# Mutations in a nanobody designed against a Panacea domain protein

The target was a bacterial antitoxin SocA-like Panacea domain-containing protein.

Target sequence: MARVNDVARYILERSGGHMSTMKLQKLAYYSQAWSLVWDEKPLFSSRIEAWANGPVTRDLYKAHRGQFNAEINMFPGDSGNLNSDEKETIDTVLGAYGHLSGQQLSDLSHSERPWREARTNVPEGAPSTNEVSPEVMQDFYSAMHSSGME

Starting nanobody, numbered sequentially along the chain: EVQLVESGGGLVQPGGSLRLSCAASGFDFDDYAMSWVRQAPGKGLEWVATILASGKRKYYVDSVKGRFTISRDNAKKSLYLQMNSLRAEDTAVYYCARGPVVGSFFLRLLEKLHRGQGTLVTVSS

All structures and mutation effects described here were computed predictions, not measurements.

Trial 1. The variant with D to K at position 31 was predicted to be an improved binder. This CDR1 position made no stable target contact with either side chain, so the contacts did not explain the gain. The charge reversal may have suited the acidic target at longer range. The variant became the current lead.

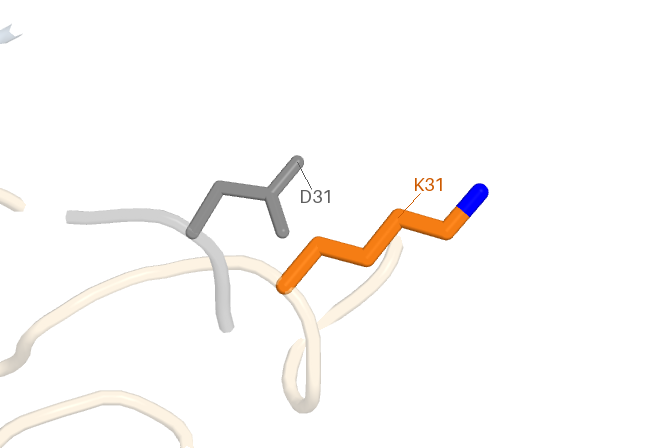
D to K at position 31, with the old side chain gray and the new one orange; target residues, blue in close-ups, were too distant to draw here. These views use one predicted model apiece and draw its polar contacts as dashes; the text goes by what most predictions agree on, which may be fewer bonds.

Trial 2. The predicted consequence of L to K at position 52 with F to V at position 106 was weakened binding. In CDR2, K52 kept leucine's packing against target E88 and added a salt bridge to D39 and a hydrogen bond to T89. However, binder R57 lost its hydrogen bonds to target D85 and T89, suggesting competition between the two basic residues. In CDR3, F106 had rested on target A96 and Y97, whereas V106 only grazed A96, and binder F105 left target L108. Either mutation could have been responsible, and neither was kept.

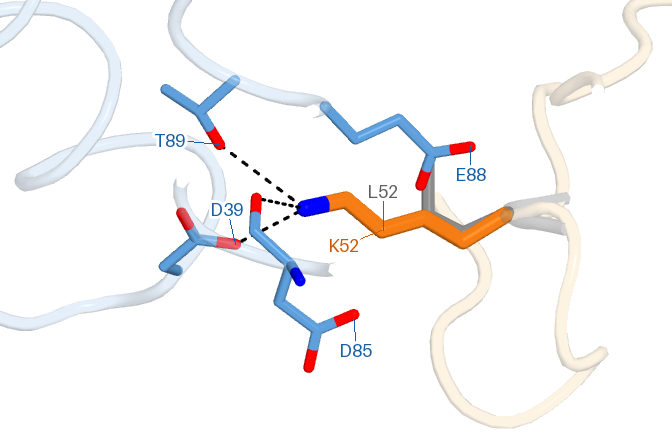
L to K at position 52, with target D39, D85, E88 and T89.

Trial 3. Introduced into CDR3, L to Y at position 110 was predicted to be neutral for binding. Leucine had no stable target contact, and tyrosine only brushed target G95 and A96, probably burying too little surface to matter. The current lead was retained.

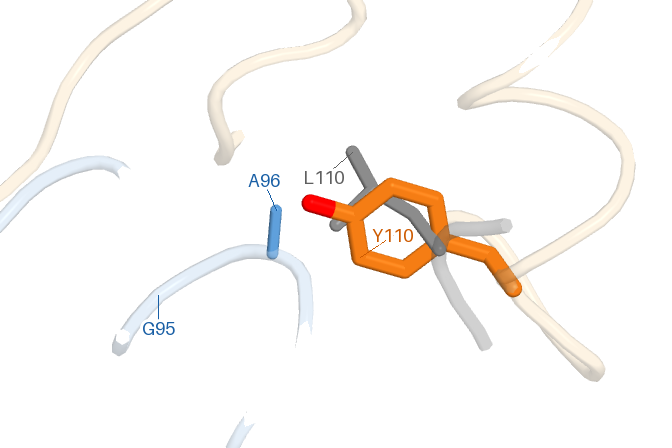
L to Y at position 110, with target G95 and A96.

Trial 4. Once S to Q at position 104 was in the sequence, predicted affinity was higher. The CDR3 serine had skimmed target M144, G148 and M149, while glutamine packed against E150. Its longer polar side chain may have offered better reach, although binder V102 lost contact with target H145. The mutation was carried forward.

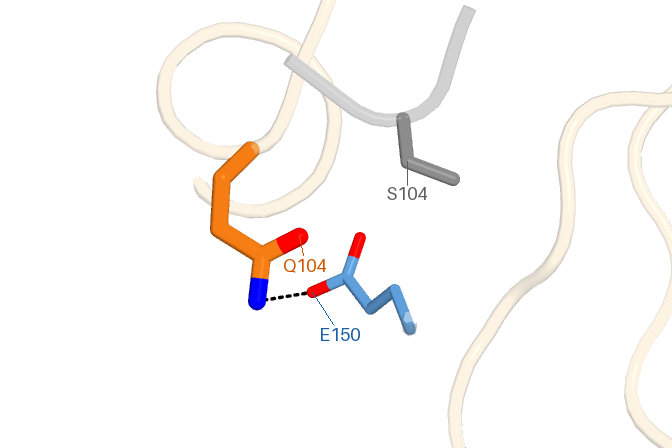
S to Q at position 104, with target E150.

Trial 5. The variant with R to T at position 57 was predicted to be a severely impaired binder. This CDR2 arginine had formed salt bridges with target D39 and E88 and hydrogen bonds with T89 and the D85 backbone. With threonine, the nanobody could not be placed reliably. A short, neutral side chain presumably could not span that acidic patch, and the mutation was discarded.

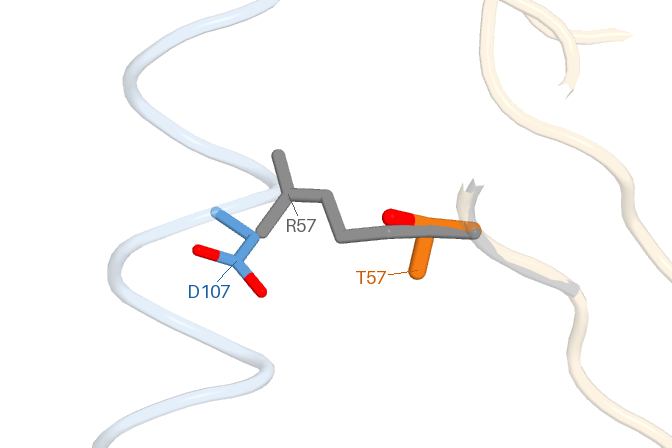
R to T at position 57, with target D107.

Trial 6. The modelled consequence of R to H at position 57 with P to S at position 100 was greatly weakened binding. The pair removed both the arginine's polar network and the CDR3 proline that lay against target W38, T92 and A96. No dependable binding mode emerged. Losing arginine may have been enough, so the cost of replacing proline remained unknown. Both mutations were dropped.

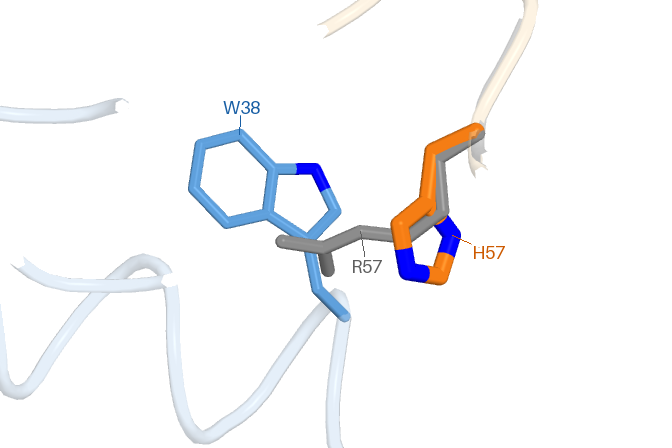
R to H at position 57, with target W38.

Trial 7. Introduced into the current lead, Q to R at position 104 was a predicted setback for binding. Glutamine had packed against target E150, but arginine only grazed M144, G148 and E150, forming no salt bridge despite its complementary charge. The nanobody shifted, and its F106 left target A96 and Y97. The larger side chain may have fitted poorly, and glutamine stayed.

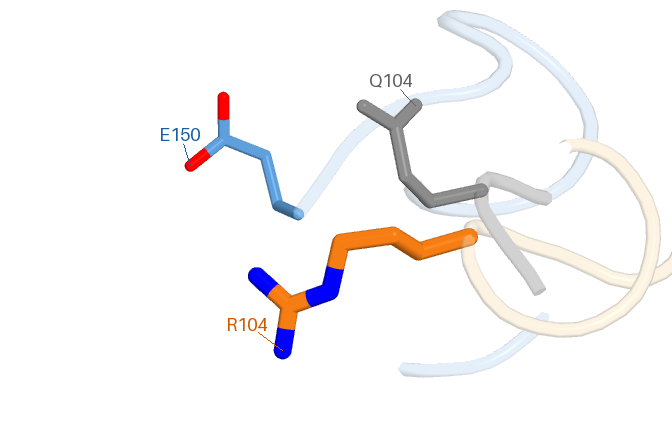
Q to R at position 104, with target E150.

Trial 8. With S to R at position 54 and L to R at position 107, predicted affinity was much lower. In CDR2, S54 had hydrogen-bonded to target E88 through both backbone and side chain. R54 kept the backbone bond and added hydrogen bonds to target S84 and salt bridges to D85 and E88. CDR3 position 107, previously free, lightly touched target E150. The nanobody moved, its F105 reaching target Y97 as its F106 left A96 and Y97. The added polar contacts apparently did not offset the rearrangement, and the pair was rejected.

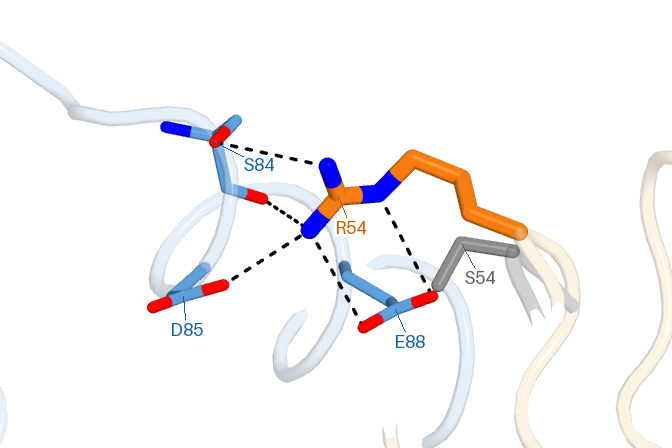
S to R at position 54, with target S84, D85 and E88.

Trial 9. The variant with L to N at position 109 was modelled as an impaired binder. The CDR3 leucine had made only glancing contact with target H99, and asparagine had no stable partner. Binder L52 gained packing against target T92, but binder Y59 lost its hydrogen bond to the target W38 backbone, suggesting an indirect cost. Leucine was retained.

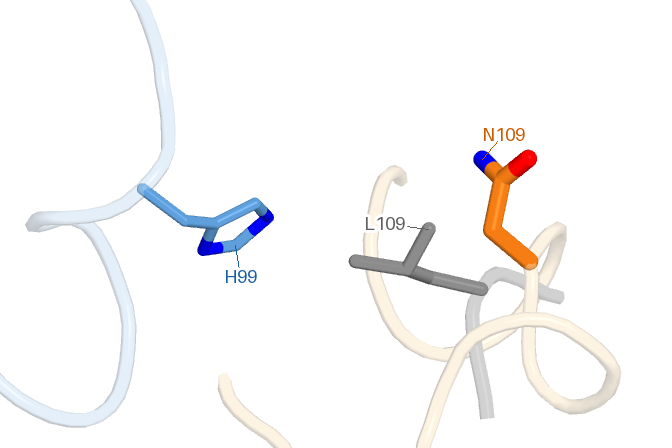
L to N at position 109, with target H99.

Trial 10. The predicted consequence of S to D at position 54 with Q to L at position 104 was sharply weakened binding. The original residues had engaged target E88 and E150, respectively, whereas the variant gave no reliable complex. Aspartate may have repelled E88, and leucine may have been a poor partner for charged E150, but these effects were not separated. Neither mutation was kept.

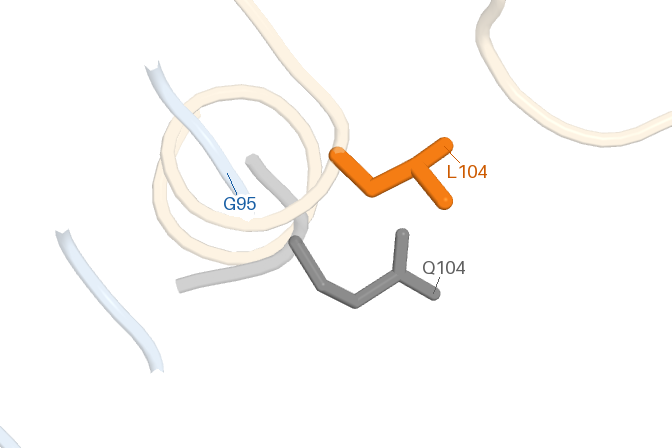
Q to L at position 104, with target G95.

Trial 11. Introduced into CDR2, L to F at position 52 was a predicted improvement for binding. Leucine had packed only against target E88, while phenylalanine also reached W38 and T92. The ring probably covered this surface more fully without competing for polar partners, as lysine may have done. The gain came even though binder R57 lost packing against target D85, and binder F106 against target A96 and Y97. The mutation joined the current lead.

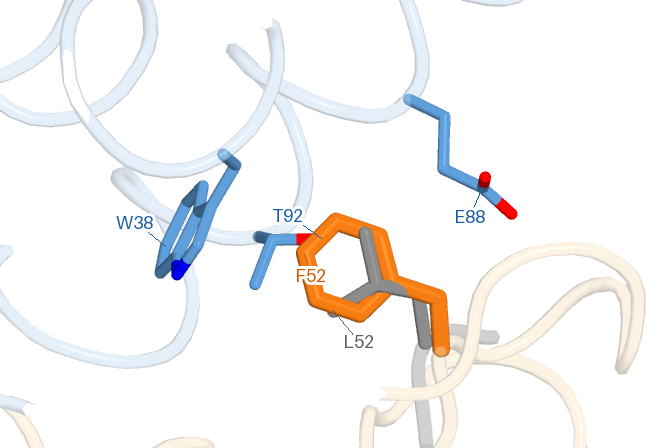
L to F at position 52, with target W38, E88 and T92.

Trial 12. Once S to H at position 54 and R to H at position 57 were present, computed affinity was far lower. H54 still hydrogen-bonded to target E88, but no longer through its backbone. H57 merely brushed target W38 and D39, replacing none of arginine's salt bridges or hydrogen bonds. The nanobody shifted, and its W47, P100 and V102 left target H145, W38 and W34, respectively, though other contacts formed. Histidine at 57 was probably too short and too weakly charged. The pair was discarded.

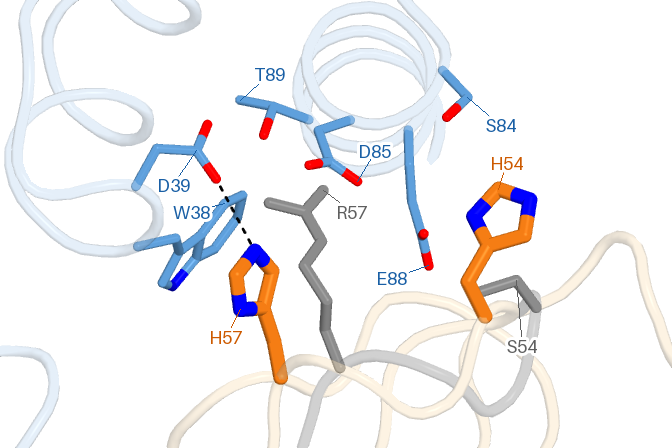
S to H at position 54 and R to H at position 57, with target W38, D39, D85, E88 and T89.

Trial 13. The variant with F to H at position 106 and L to Y at position 107 was predicted to be an improved binder. Neither CDR3 position had a stable target contact in the current lead. In a shifted pose, H106 packed against target M144, and Y107 against target L108 and E112. Binder L110 and R57 gained packing against target Y97 and D85, respectively, while binder P100 left target A96. Rings bearing polar groups may have suited this partly hydrophobic, partly charged surface. Both mutations were carried forward, with their separate contributions unresolved.

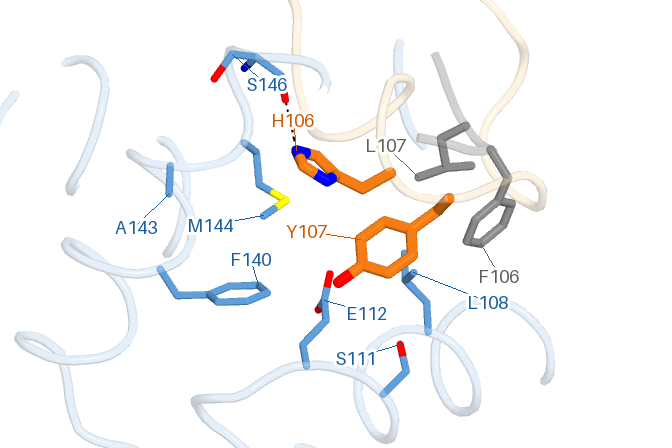
F to H at position 106 and L to Y at position 107, with target residues including L108, E112, F140 and M144.

Trial 14. The computed consequence of V to I at position 101 with F to N at position 105 was weakened binding. In CDR3, V101 had skimmed target W34, M144 and H145, whereas I101 packed against G148 and M149. Position 105, previously free, grazed target L108. The pose changed and new contacts formed, but binder V102 lost target W38 and A96, and binder Y107 lost target E112. These losses may have outweighed the gains, and both mutations were dropped.

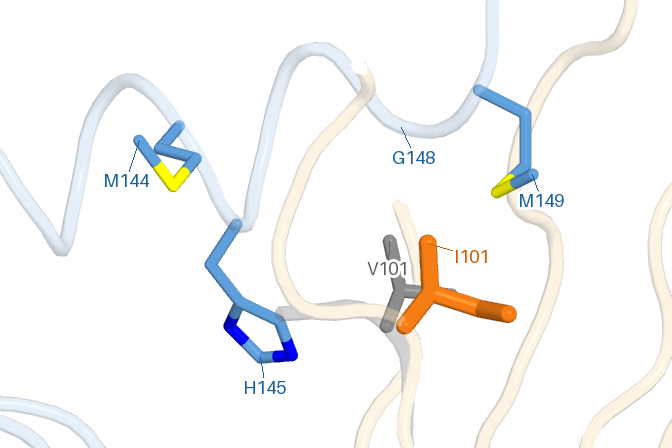
V to I at position 101, with target M144, H145, G148 and M149.

Trial 15. Introduced together, V to Q at position 101 and Y to F at position 107 were a large predicted setback for binding. Q101 exchanged valine's light contacts for a marginal one with target M149. F107 lay against target A96 rather than L108 and E112, and binder V102 left target A96 and Y97 as the nanobody moved. Either the longer polar residue or the missing hydroxyl could have unsettled CDR3. The current lead stood.

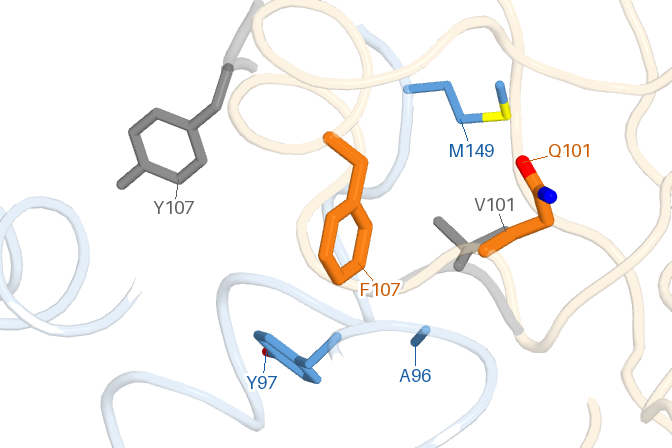
V to Q at position 101 and Y to F at position 107, with target A96, Y97 and M149.

Trial 16. With V to I at position 102, expected affinity was lower. The CDR3 valine had nestled among target W34, W38, A96 and Y97, but isoleucine retained only W34 and Y97. The pose shifted, and binder Y107 lost target L108 and E112. The pocket appeared too snug for an extra carbon, and valine was kept.

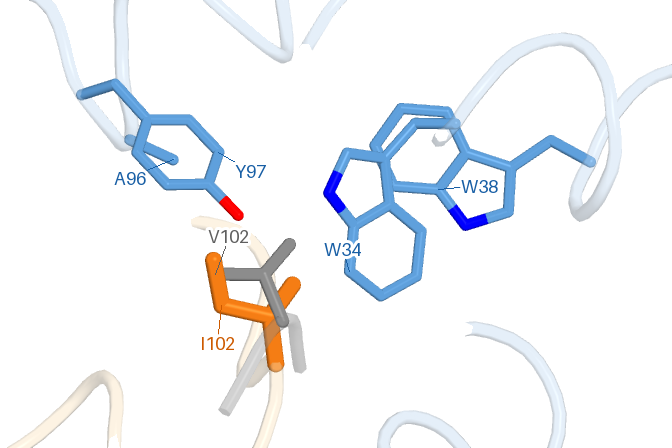
V to I at position 102, with target W34, W38, A96 and Y97.

Trial 17. The variant with F to Y at position 105 and L to V at position 110 was predicted to be an equivalent binder. Y105 reached target M149, where phenylalanine had no stable contact, and position 110 traded target Y97 for L108. Other CDR3 contacts formed, but binder V102 lost target W38. The changes seemed to balance, and the pair was not adopted.

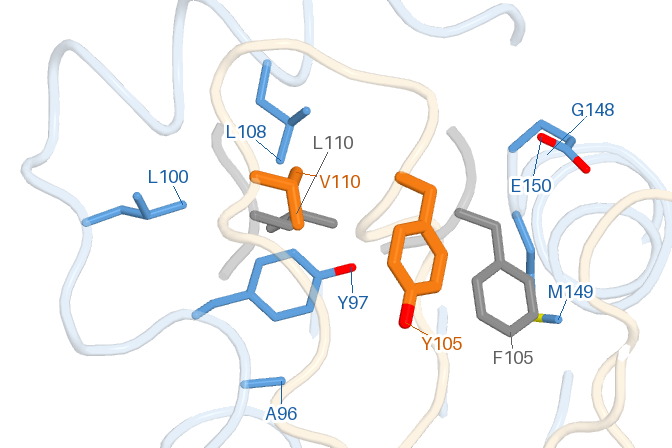
F to Y at position 105 and L to V at position 110, with target residues including Y97, L108 and M149.

The best design came from trial 13 and was predicted to bind far better than the starting nanobody, with a confidently modelled interface. It carried D to K at position 31, L to F at 52, S to Q at 104, F to H at 106 and L to Y at 107.

Final sequence: EVQLVESGGGLVQPGGSLRLSCAASGFDFDKYAMSWVRQAPGKGLEWVATIFASGKRKYYVDSVKGRFTISRDNAKKSLYLQMNSLRAEDTAVYYCARGPVVGQFHYRLLEKLHRGQGTLVTVSS

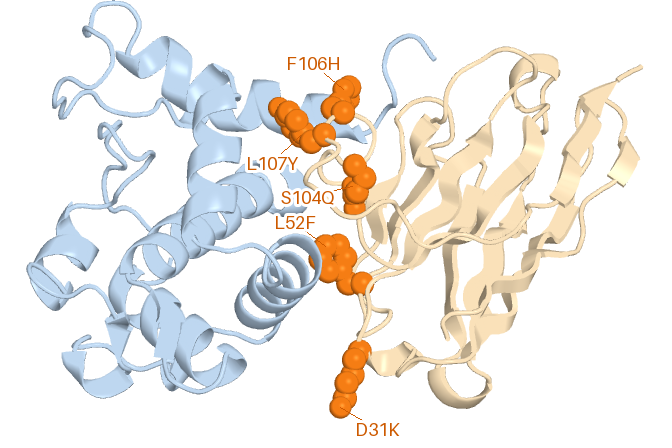
The final complex, with the target pale blue, the binder pale orange and side chains that differ from the start as orange spheres.

Overall, the predictions favored a polar anchor in CDR2: arginine at 57 bridging target D39 and E88, and a small hydrogen-bonding serine at 54. Beside these, they favored an aromatic residue at 52 against target W38, E88 and T92. Binder Y59 and framework W47 also contacted target W38 and H145, respectively, but were never varied. In CDR3, the preferred design kept proline at 100 and a compact valine at 102 against the target's aromatic patch. It placed glutamine at 104 and paired histidine at 106 with tyrosine at 107 to reach target M144, L108 and E112. Lysine at 31 and leucine at 109 were favored without a clear direct role. The predictions argued against replacing binder R57, enlarging V102 or putting arginine at 104 and, on the evidence of paired mutations only, against lysine at 52 and bulky or charged residues at 54.